Target, a DUF4219 domain-containing protein from Poaceae: MGCIKDIPTLKGDNYAEWKRKLDLAFILGEVDWVLITPCPIEPAELIKGENESDADWQKRQRDNAPLVMSYDIEQKKWSLANKKCLAVVKNTIEPTILGSIPECDAVSEYLERIKSQFTGSSKTYAT

Starting antibody Fv, numbered sequentially along each chain: VH: EVKLLESGGGLVKPGGSLKLSCTASGIPLNPFLQSWVRQIPEKRLEWVASIRSRRRIYYPDSVAGRFTISRDNVRNILYLQMSSLRSEDTALYYCARGDELHYWGQGTLVTVSS VL: DIVMTQAAFSNPVTLGTSASISCRSTKSIDDDDEDSDFYWYLQKPGQSPQLLIYQMGTRASGVPNRFSSSGSGTDFTLRISRVEAEDVGVYYCAQEYDSTFTFGGGTKLEIK

Backbone model:
Amino acid sequence: MGCIKDIPTLKGDNYAEWKRKLDLAFILGEVDWVLITPCPIEPAELIKGENESDADWQKRQRDNAPLVMSYDIEQKKWSLANKKCLAVVKNTIEPTILGSIPECDAVSEYLERIKSQFTGSSKTYAT
Amino acid sequence: EVKLLESGGGLVKPGGSLKLSCTASGIPLNPFLQSWVRQIPEKRLEWVASIRSRRRIYYPDSVAGRFTISRDNVRNILYLQMSSLRSEDTALYYCARGDELHYWGQGTLVTVSS
Amino acid sequence: DIVMTQAAFSNPVTLGTSASISCRSTKSIDDDDEDSDFYWYLQKPGQSPQLLIYQMGTRASGVPNRFSSSGSGTDFTLRISRVEAEDVGVYYCAQEYDSTFTFGGGTKLEIK
């Protein structure tokens, strides 16, 4: 992220400014989409039906192959973007605050955990 | 709380087979990376298998063709099917979860001995 | 093939002072390479490995800020400021490349 230096360290009194700068950094880094895109879900394993003809089974396999390929590509993109966002978030938080936030897989969930700690405190630094 | 629990270890003769299981609670295994890592008696850690999806499964050469990793996403269980076991496969086998291997179980011991 | 090299023992340190643990890789690790990453793990006596640091410097949840990682390319260093008795154990570096993992041999932290 080219803008990580412009993000203030999150402290007890600057959540709103920190979040605004963070969101800008994600937009400029072209990873902001990961905040609103759920992690892709692997398509269900295909199992041939007991009464399914070989022709029908082969058609379902052919129809399913693009979904599996798309999943692998999109999951890889999502995972990389998510990792980058988590790194930026964790490196812009004061260490004592960082230690209080439970680990989770998705940056969107991690940000919600941070927000819940600061609900109502965003106005104190605006003066 | 996240917990990973390995089972299925034991004593096996060379050339034998064994199936390890790892049950995950408090966290889904899908869609994240799951891995088996073993700890050899000289304290070395050695990665032995990973699965990202049914089409993205990875092994080192040391176990390729002998070990098969699989995952039951409904029951939240990771497996390692080991075959053609050798004495050098003797190790404590850990289940690990996440792209960074963030969560680890306590391990299950596999001993391959005559 | 990738080889990760660590000394088996750290230089002995006094409690409350700093320690450094080095790791060298035969394959360069590029921050921009989507297919590679670098990790530090701690295995305390009688415990499973635990992740300390990933992505060249990000601390895992619950890891104190006295742990830090530096380095690039082929040479990496874990630094522990103000070493405590609970820091005793074996420290492993690891590289992930193209979805495969390689661990270093581990460095046992020694305290005087």
């Amino acid at each position: 992220m080219g803008c990580i230096k412009d993000i203030p360290t999150l402290k007890g009194d600057n959540y709103a400014e920190w979040k605004r700068k963070l969101d800008l950094a994600f937009i400029l880094g072209e990873v902001d989409w990961v905040l609103i895109t759920p992690c892709p879900i692997e398509p269900a394993e295909l199992i041939k039906g007991e009464n399914e003809s070989d022709a029908d089974w082969q058609k379902r396999q052919r129809d399913n192959a693009p979904l599996v390929m798309s999943y692998d590509i999109e999951q890889k993109k999502w995972s990389l973007a998510n990792k980058k966002c988590l790194a930026v978030v964790k490196n812009t938080i004061e260490p004592t605050i960082l230690g209080s936030i439970p680990e989770c897989d998705a940056v969107s969930e991690y940000l919600e955990r941070i927000k819940s700690q600061f609900t109502g405190s965003s106005k104190t630094y605006a003066t | 709380e996240v917990k990973l629990l390995e089972s299925g270890g034991g004593l096996v003769k060379p050339g034998g087979s064994l199936k390890l299981s790892c049950t995950a609670s408090g966290i889904p295994l899908n869609p994240f990376l799951q891995s088996w890592v073993r700890q050899i008696p000289e304290k070395r850690l050695e990665w032995v298998a990973s699965i990202r999806s049914r089409r993205r499964i990875y092994y080192p050469d040391s176990v390729a063709g002998r070990f098969t990793i699989s995952r039951d996403n409904v029951r939240n269980i990771l497996y390692l099917q080991m075959s053609s076991l050798r004495s050098e496969d003797t190790a404590l086998y850990y289940c690990a979860r996440g792209d960074e291997l963030h969560y680890w179980g306590q391990g299950t011991l596999v001993t391959v001995s005559s | 093939d990738i080889v990760m090299t660590q000394a088996a023992f750290s230089n002995p340190v006094t409690l409350g002072t700093s320690a450094s643990i080095s790791c060298r890789s035969t394959k360069s690790i590029d921050d921009d390479d989507e297919d590679s990453d670098f990790y530090w793990y701690l295995q305390k006596p009688g415990q499973s490995p635990q992740l300390l640091i990933y992505q060249m410097g990000t601390r895992a949840s619950g890891v104190p800020n006295r742990f830090s990682s530096s380095g690039s390319g082929t040479d990496f260093t874990l630094r522990i400021s103000r070493v405590e008795a609970e820091d005793v154990g074996v420290y492993y570096c690891a590289q992930e490349y193209d979805s495969t993992f390689t661990f270093g041999g581990g460095t046992k932290l020694e305290i005087k």

All structures and effects on binding were computed predictions, and none was measured.

## Round 1

The binder was modified through heavy-chain S53K, R97H and D99K, and its predicted affinity fell sharply. In the starting template, Ser53 hydrogen-bonded to target Asp72, while Arg97 and Asp99 formed salt bridges with target Asp105 and Lys83. The variant could not be placed reliably. Weakening one charge pair and making the other repulsive may have contributed.

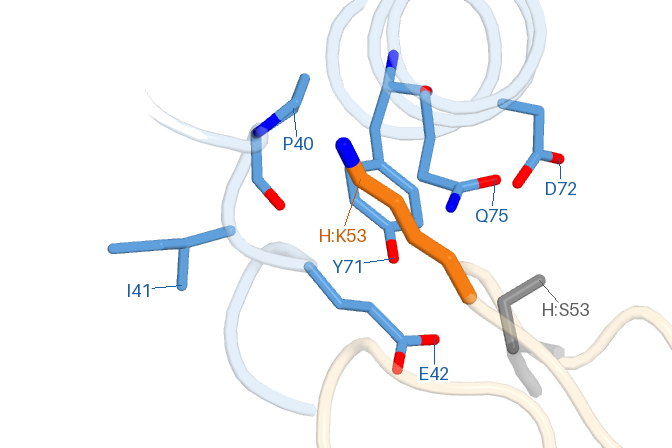
Heavy-chain S53K is overlaid on the earlier pose near target Tyr71, Asp72 and Gln75, with the old side chain gray, the new one orange and target residues blue. Here and below, any dashes link polar atoms that lie close in one sampled model; the text counts only contacts that most of the models share.

## Round 2

Heavy-chain N30Q with light-chain T58L appeared to boost predicted binding. Asn30 had only grazed the target, whereas the longer Gln30 hydrogen-bonded to the backbone of target Glu42. Leu58 gave up threonine's hydrogen bond to target Asn91 but packed against both Lys90 and Asn91, whose side-chain carbons can support a nonpolar neighbor. Either edit could have been responsible, and both entered the template.

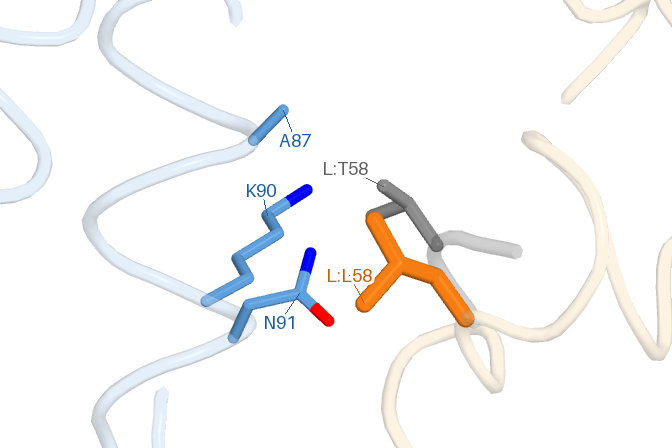
Light-chain T58L is shown with target Ala87, Lys90 and Asn91.

## Round 3

Heavy-chain R52S and R56I, placed in the template, seemed highly unfavorable to modelled binding. Arg52 had lightly brushed target Tyr71, while Arg56 made a salt bridge with target Asp72 and a hydrogen bond to Gln75. No dependable pose emerged, possibly because two positive charges were removed near an acidic surface.

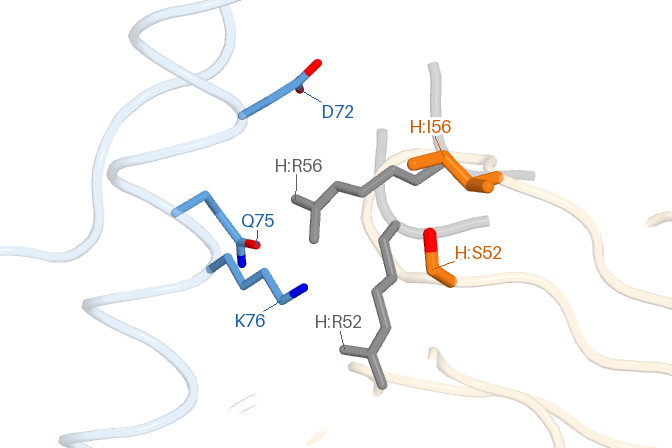
Heavy-chain R56I and R52S are shown with target Asp72, Gln75 and Lys76.

## Round 4

Heavy-chain F32Y and R52E were examined with light-chain L58F, and predicted binding was diminished. Tyr32 kept phenylalanine's packing on target Asp105 but lost Trp78, and the bulkier Phe58 exchanged target Lys90 for Ala87. Glu52 remained marginal to the interface, although its negative charge may have suited the acidic surroundings poorly.

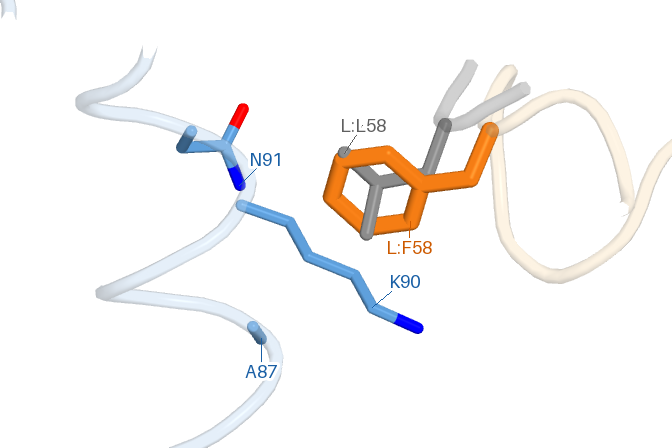
Light-chain L58F is shown with target Ala87, Lys90 and Asn91.

## Round 5

Heavy-chain R56S with light-chain L58N was a predicted loss for binding. Ser56 replaced the salt bridge to target Asp72 with a hydrogen bond and no longer reached Gln75. Polar Asn58 scarcely met target Asn91 and left Lys90, suggesting that leucine's packing had been useful.

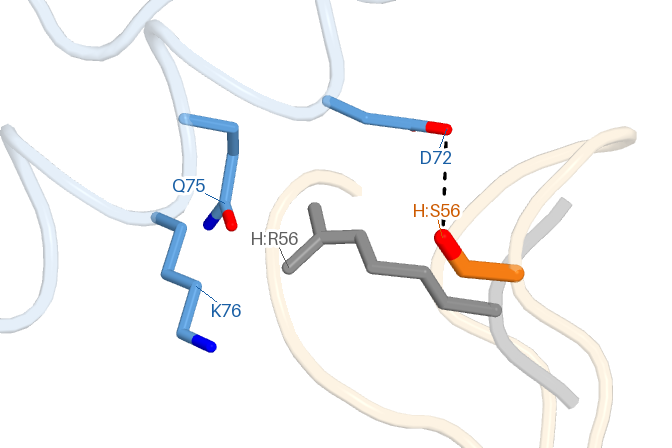
Heavy-chain R56S is shown with target Asp72, Gln75 and Lys76.

## Round 6

Heavy-chain R54F and R55F were introduced, and computed affinity fell. Both rings packed against the target, including Val68, but the arginines' salt bridges to target Glu42 and Asp72 disappeared, as did Arg54's hydrogen bond to the Pro43 backbone. Aromatic packing apparently could not replace charge pairing here.

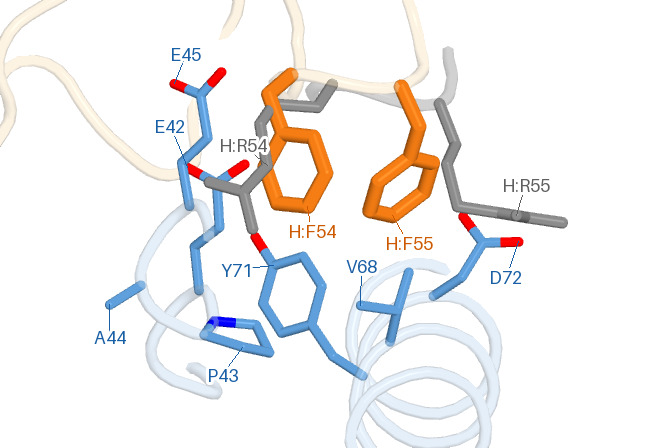
Heavy-chain R54F and R55F are shown with target Glu42, Glu45, Val68, Tyr71 and Asp72.

## Round 7

Heavy-chain P31G with light-chain S36L appeared to improve modelled binding. Gly31 lost proline's packing on target Cys39 and Gln75 but kept the backbone hydrogen bond to Gln75. Heavy-chain Gln30 gained a bond to the target Pro40 backbone and Phe32 reached Cys39, although Arg56 lost its salt bridge. A more flexible loop may have let its residues settle closer. Light-chain position 36 made no stable contact before or after, and both edits were carried forward.

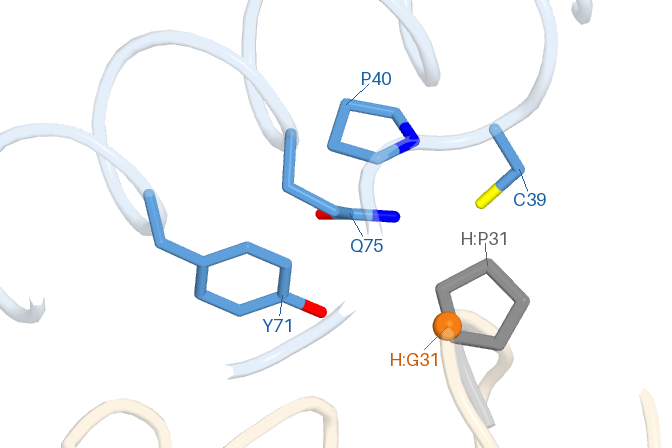
Heavy-chain P31G is shown with target Cys39, Pro40, Tyr71 and Gln75.

## Round 8

In the new template, heavy-chain Q30K and R52V seemed unfavorable to predicted binding. Lys30 lost glutamine's hydrogen bonds to the backbone of target Pro40 and Glu42, along with its packing on Ile41, and Val52 only skimmed target Gln75. Heavy-chain Arg71 and Asn73 also disengaged from Glu42, suggesting a looser hold on that target loop.

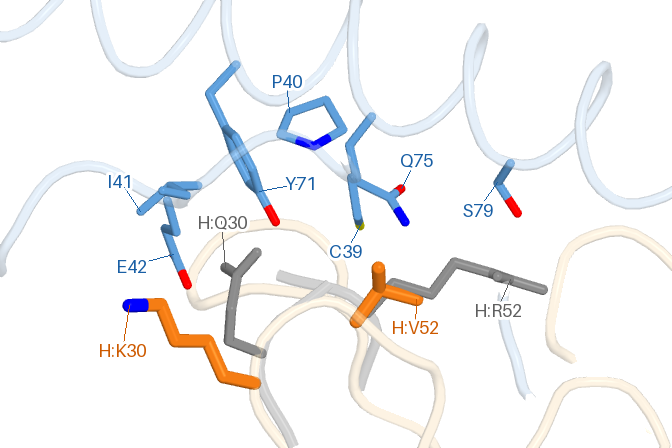
Heavy-chain Q30K and R52V are shown with target Pro40, Ile41, Glu42, Tyr71 and Gln75.

## Round 9

Light-chain E34D and D98G were examined, and predicted binding was essentially unaffected. The shorter Asp34 lost glutamate's packing on target Leu80, which apparently mattered little, and position 98 had no lasting contact either way. Neither edit was kept.

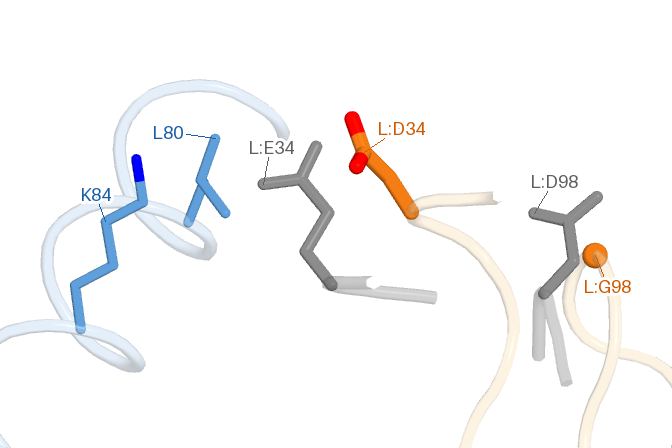
Light-chain E34D and D98G are shown with target Leu80 and Lys84.

## Round 10

Heavy-chain F32M with Y58K made little difference to computed binding. Met32 retained packing on target Trp78 and Asp105 but lost Cys39, while position 58 stayed off the interface. An aromatic ring thus seemed dispensable at position 32, but the template was unchanged.

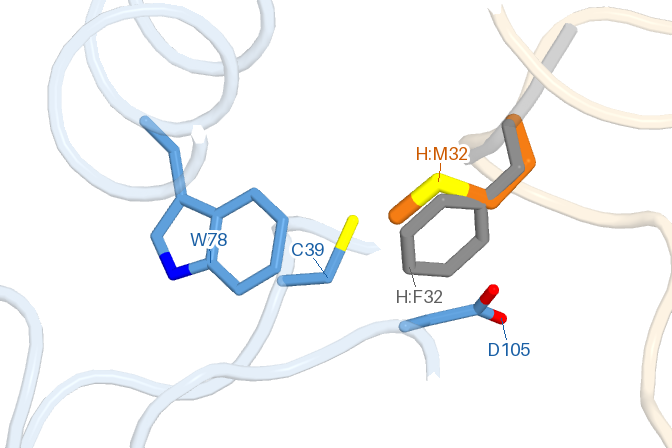
Heavy-chain F32M is shown with target Cys39, Trp78 and Asp105.

## Round 11

The binder received light-chain D31P, E34D and D98G, and its predicted affinity held steady. This time Asp34 kept the packing on target Leu80 and added a salt bridge to Lys84, while positions 31 and 98 remained unengaged. The new charge pair brought no evident benefit, and the edits were dropped.

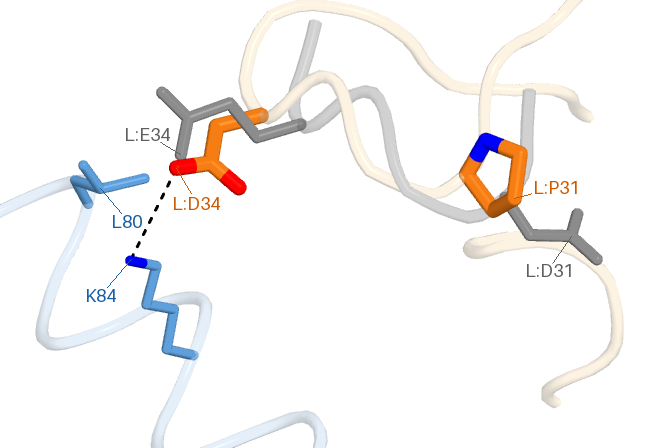
Light-chain E34D and D31P are shown with target Leu80 and Lys84.

## Round 12

Heavy-chain F32M, Q34S and Y58K together appeared to boost predicted binding, and all entered the template. Met32 packed only on target Asp105, losing Cys39 and Trp78, and positions 34 and 58 made no persistent contact. Because F32M and Y58K had been neutral in round 10, Q34S made the difference in this combination. The contacts did not explain why, though a smaller side chain may have altered how the loop was supported.

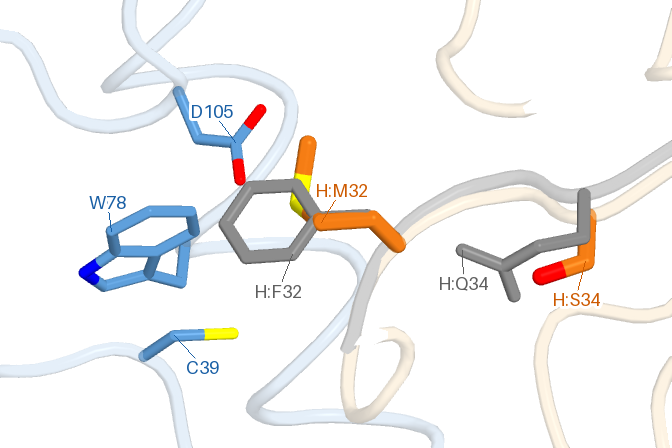
Heavy-chain F32M and Q34S are shown with target Cys39, Trp78 and Asp105.

## Round 13

Light-chain E34D and F101W seemed inconsequential for modelled binding and were not retained. Neither position held a stable target contact before or after the edits.

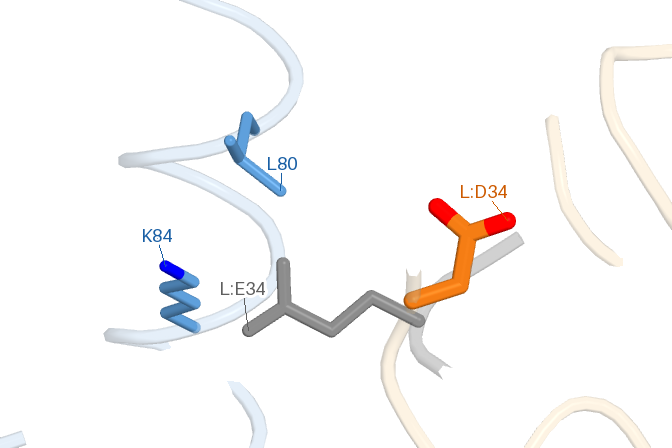
Light-chain E34D is shown with target Leu80 and Lys84.

## Round 14

Heavy-chain R54S and R56K were examined, and predicted binding was greatly diminished. Ser54 still hydrogen-bonded to target Glu42 but lacked arginine's salt bridge, its packing on Glu42 and Glu45, and its bond to the Pro43 backbone. Lys56 kept its charge and its packing on target Asp72 but lost Gln75 and Lys76. Arginine's reach and multiple hydrogen-bond donors probably mattered at one or both positions.

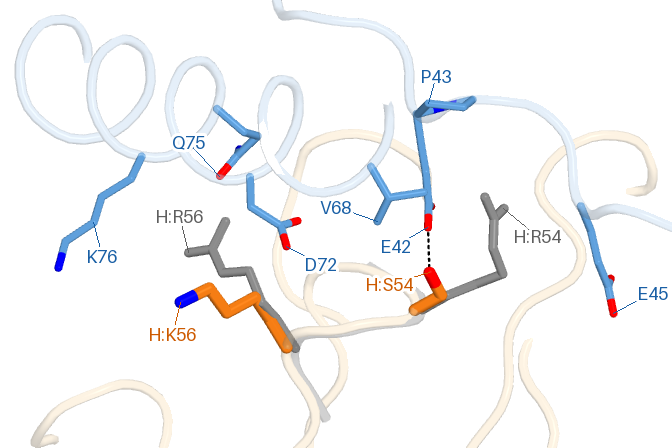
Heavy-chain R54S and R56K are shown with target Glu42, Pro43, Glu45, Asp72, Gln75 and Lys76.

## Round 15

Heavy-chain M32L with light-chain Y54F was a loss for computed binding. Leu32 packed on target Asp105 as methionine had. Phe54 lacked the hydroxyl that had hydrogen-bonded to target Lys90, and light-chain Leu58 shifted from Lys90 to Ala87. The weakened hold on Lys90 was the likelier cause.

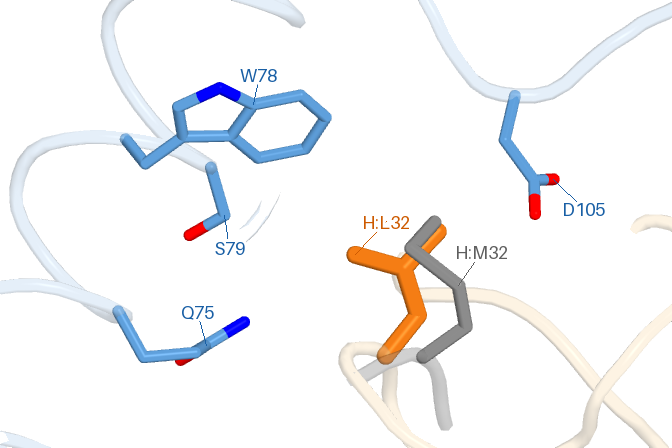
Heavy-chain M32L is shown with target Gln75, Trp78, Ser79 and Asp105.

## Round 16

Heavy-chain G31S, M32Y and R54K were introduced, and predicted affinity fell. Ser31 added hydrogen bonds to target Tyr71 and the Pro40 and Glu42 backbone, and Tyr32 added packing on Cys39. However, heavy-chain Gln30 lost target Pro40 and Ile41. Lys54 paired with target Glu45 instead of Glu42 and lost arginine's packing and its bond to Pro43, suggesting that charge alone was insufficient there.

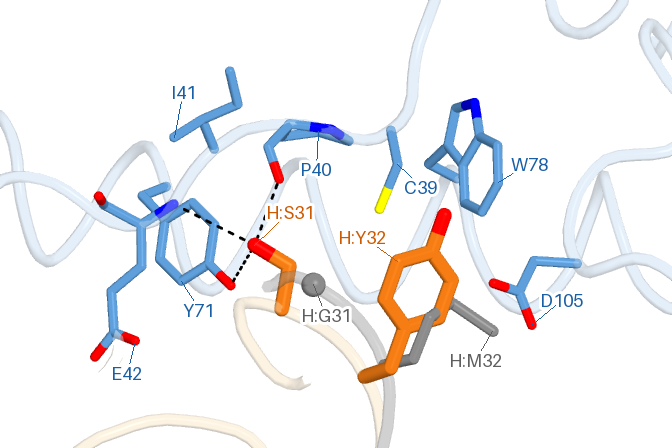
Heavy-chain G31S and M32Y are shown with target Cys39, Pro40, Glu42, Tyr71 and Asp105.

## Round 17

Heavy-chain R56N with light-chain A60S and T100P appeared neutral for predicted binding and was not adopted. Asn56 lost arginine's contacts with target Asp72 and Gln75 and only grazed Lys76. Light-chain position 60 stayed marginal to target Glu103, and position 100 remained unengaged. Arg56 therefore seemed replaceable in this template, pointing toward R54S as the costlier edit in round 14.

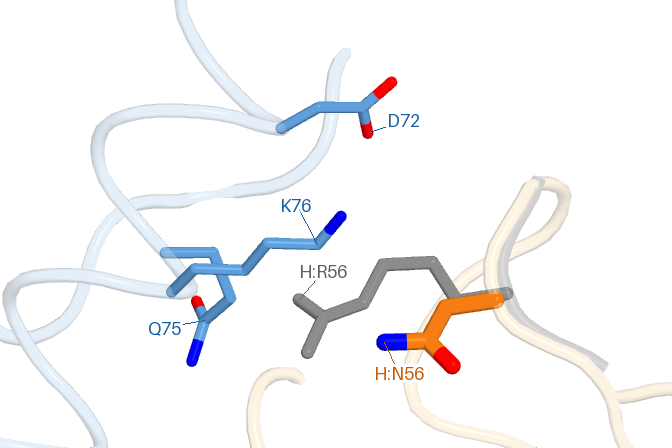
Heavy-chain R56N is shown with target Asp72, Gln75 and Lys76.

## Final design

The round 12 template was the best overall: VH: EVKLLESGGGLVKPGGSLKLSCTASGIPLQGMLSSWVRQIPEKRLEWVASIRSRRRIKYPDSVAGRFTISRDNVRNILYLQMSSLRSEDTALYYCARGDELHYWGQGTLVTVSS VL: DIVMTQAAFSNPVTLGTSASISCRSTKSIDDDDEDLDFYWYLQKPGQSPQLLIYQMGLRASGVPNRFSSSGSGTDFTLRISRVEAEDVGVYYCAQEYDSTFTFGGGTKLEIK

It carried heavy-chain N30Q, P31G, F32M, Q34S and Y58K, with light-chain S36L and T58L. Its predicted binding was far better than that of the starting design, with moderate confidence in the modelled interface.

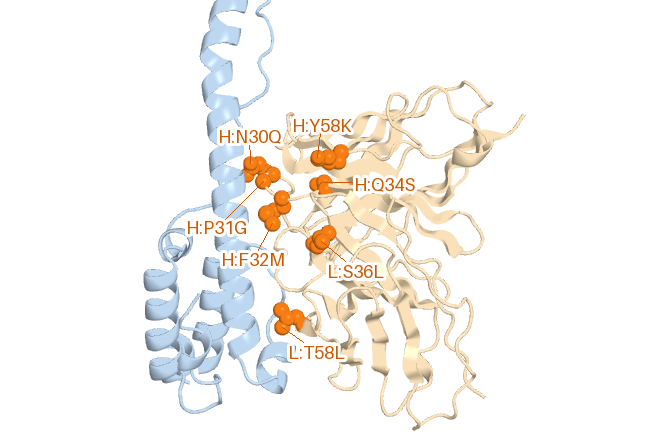
The final complex is shown with the target pale blue, the binder pale orange and the side chains that differ from the start as orange spheres.

## What the predictions favored

The predictions favored arginines facing the target's acidic residues: heavy-chain Arg54 at Glu42 and Glu45, Arg55 at Asp72, and Arg97 at Asp105. Beside them, heavy-chain Gln30 bonded to the target's Pro40–Glu42 backbone, flexible Gly31 to Gln75, and Ser53 to Asp72. Phenylalanine or methionine suited heavy-chain position 32, and small Ser34 helped alongside Met32 and Lys58 without a stable contact of its own. On the light chain, target Lys90 was best met by the Tyr54 hydroxyl and medium-sized, nonpolar Leu58, while Ser61 held target Ile101 and Glu103.

The predictions argued against replacing heavy-chain Arg52 or Arg54, placing lysine at heavy-chain 30 or 99, removing the light-chain Tyr54 hydroxyl, and using phenylalanine or asparagine at light-chain 58. Each of these edits came with others, so their individual costs remained inferences. Edits at light-chain 31, 34, 98, 100 and 101 offered no predicted gain.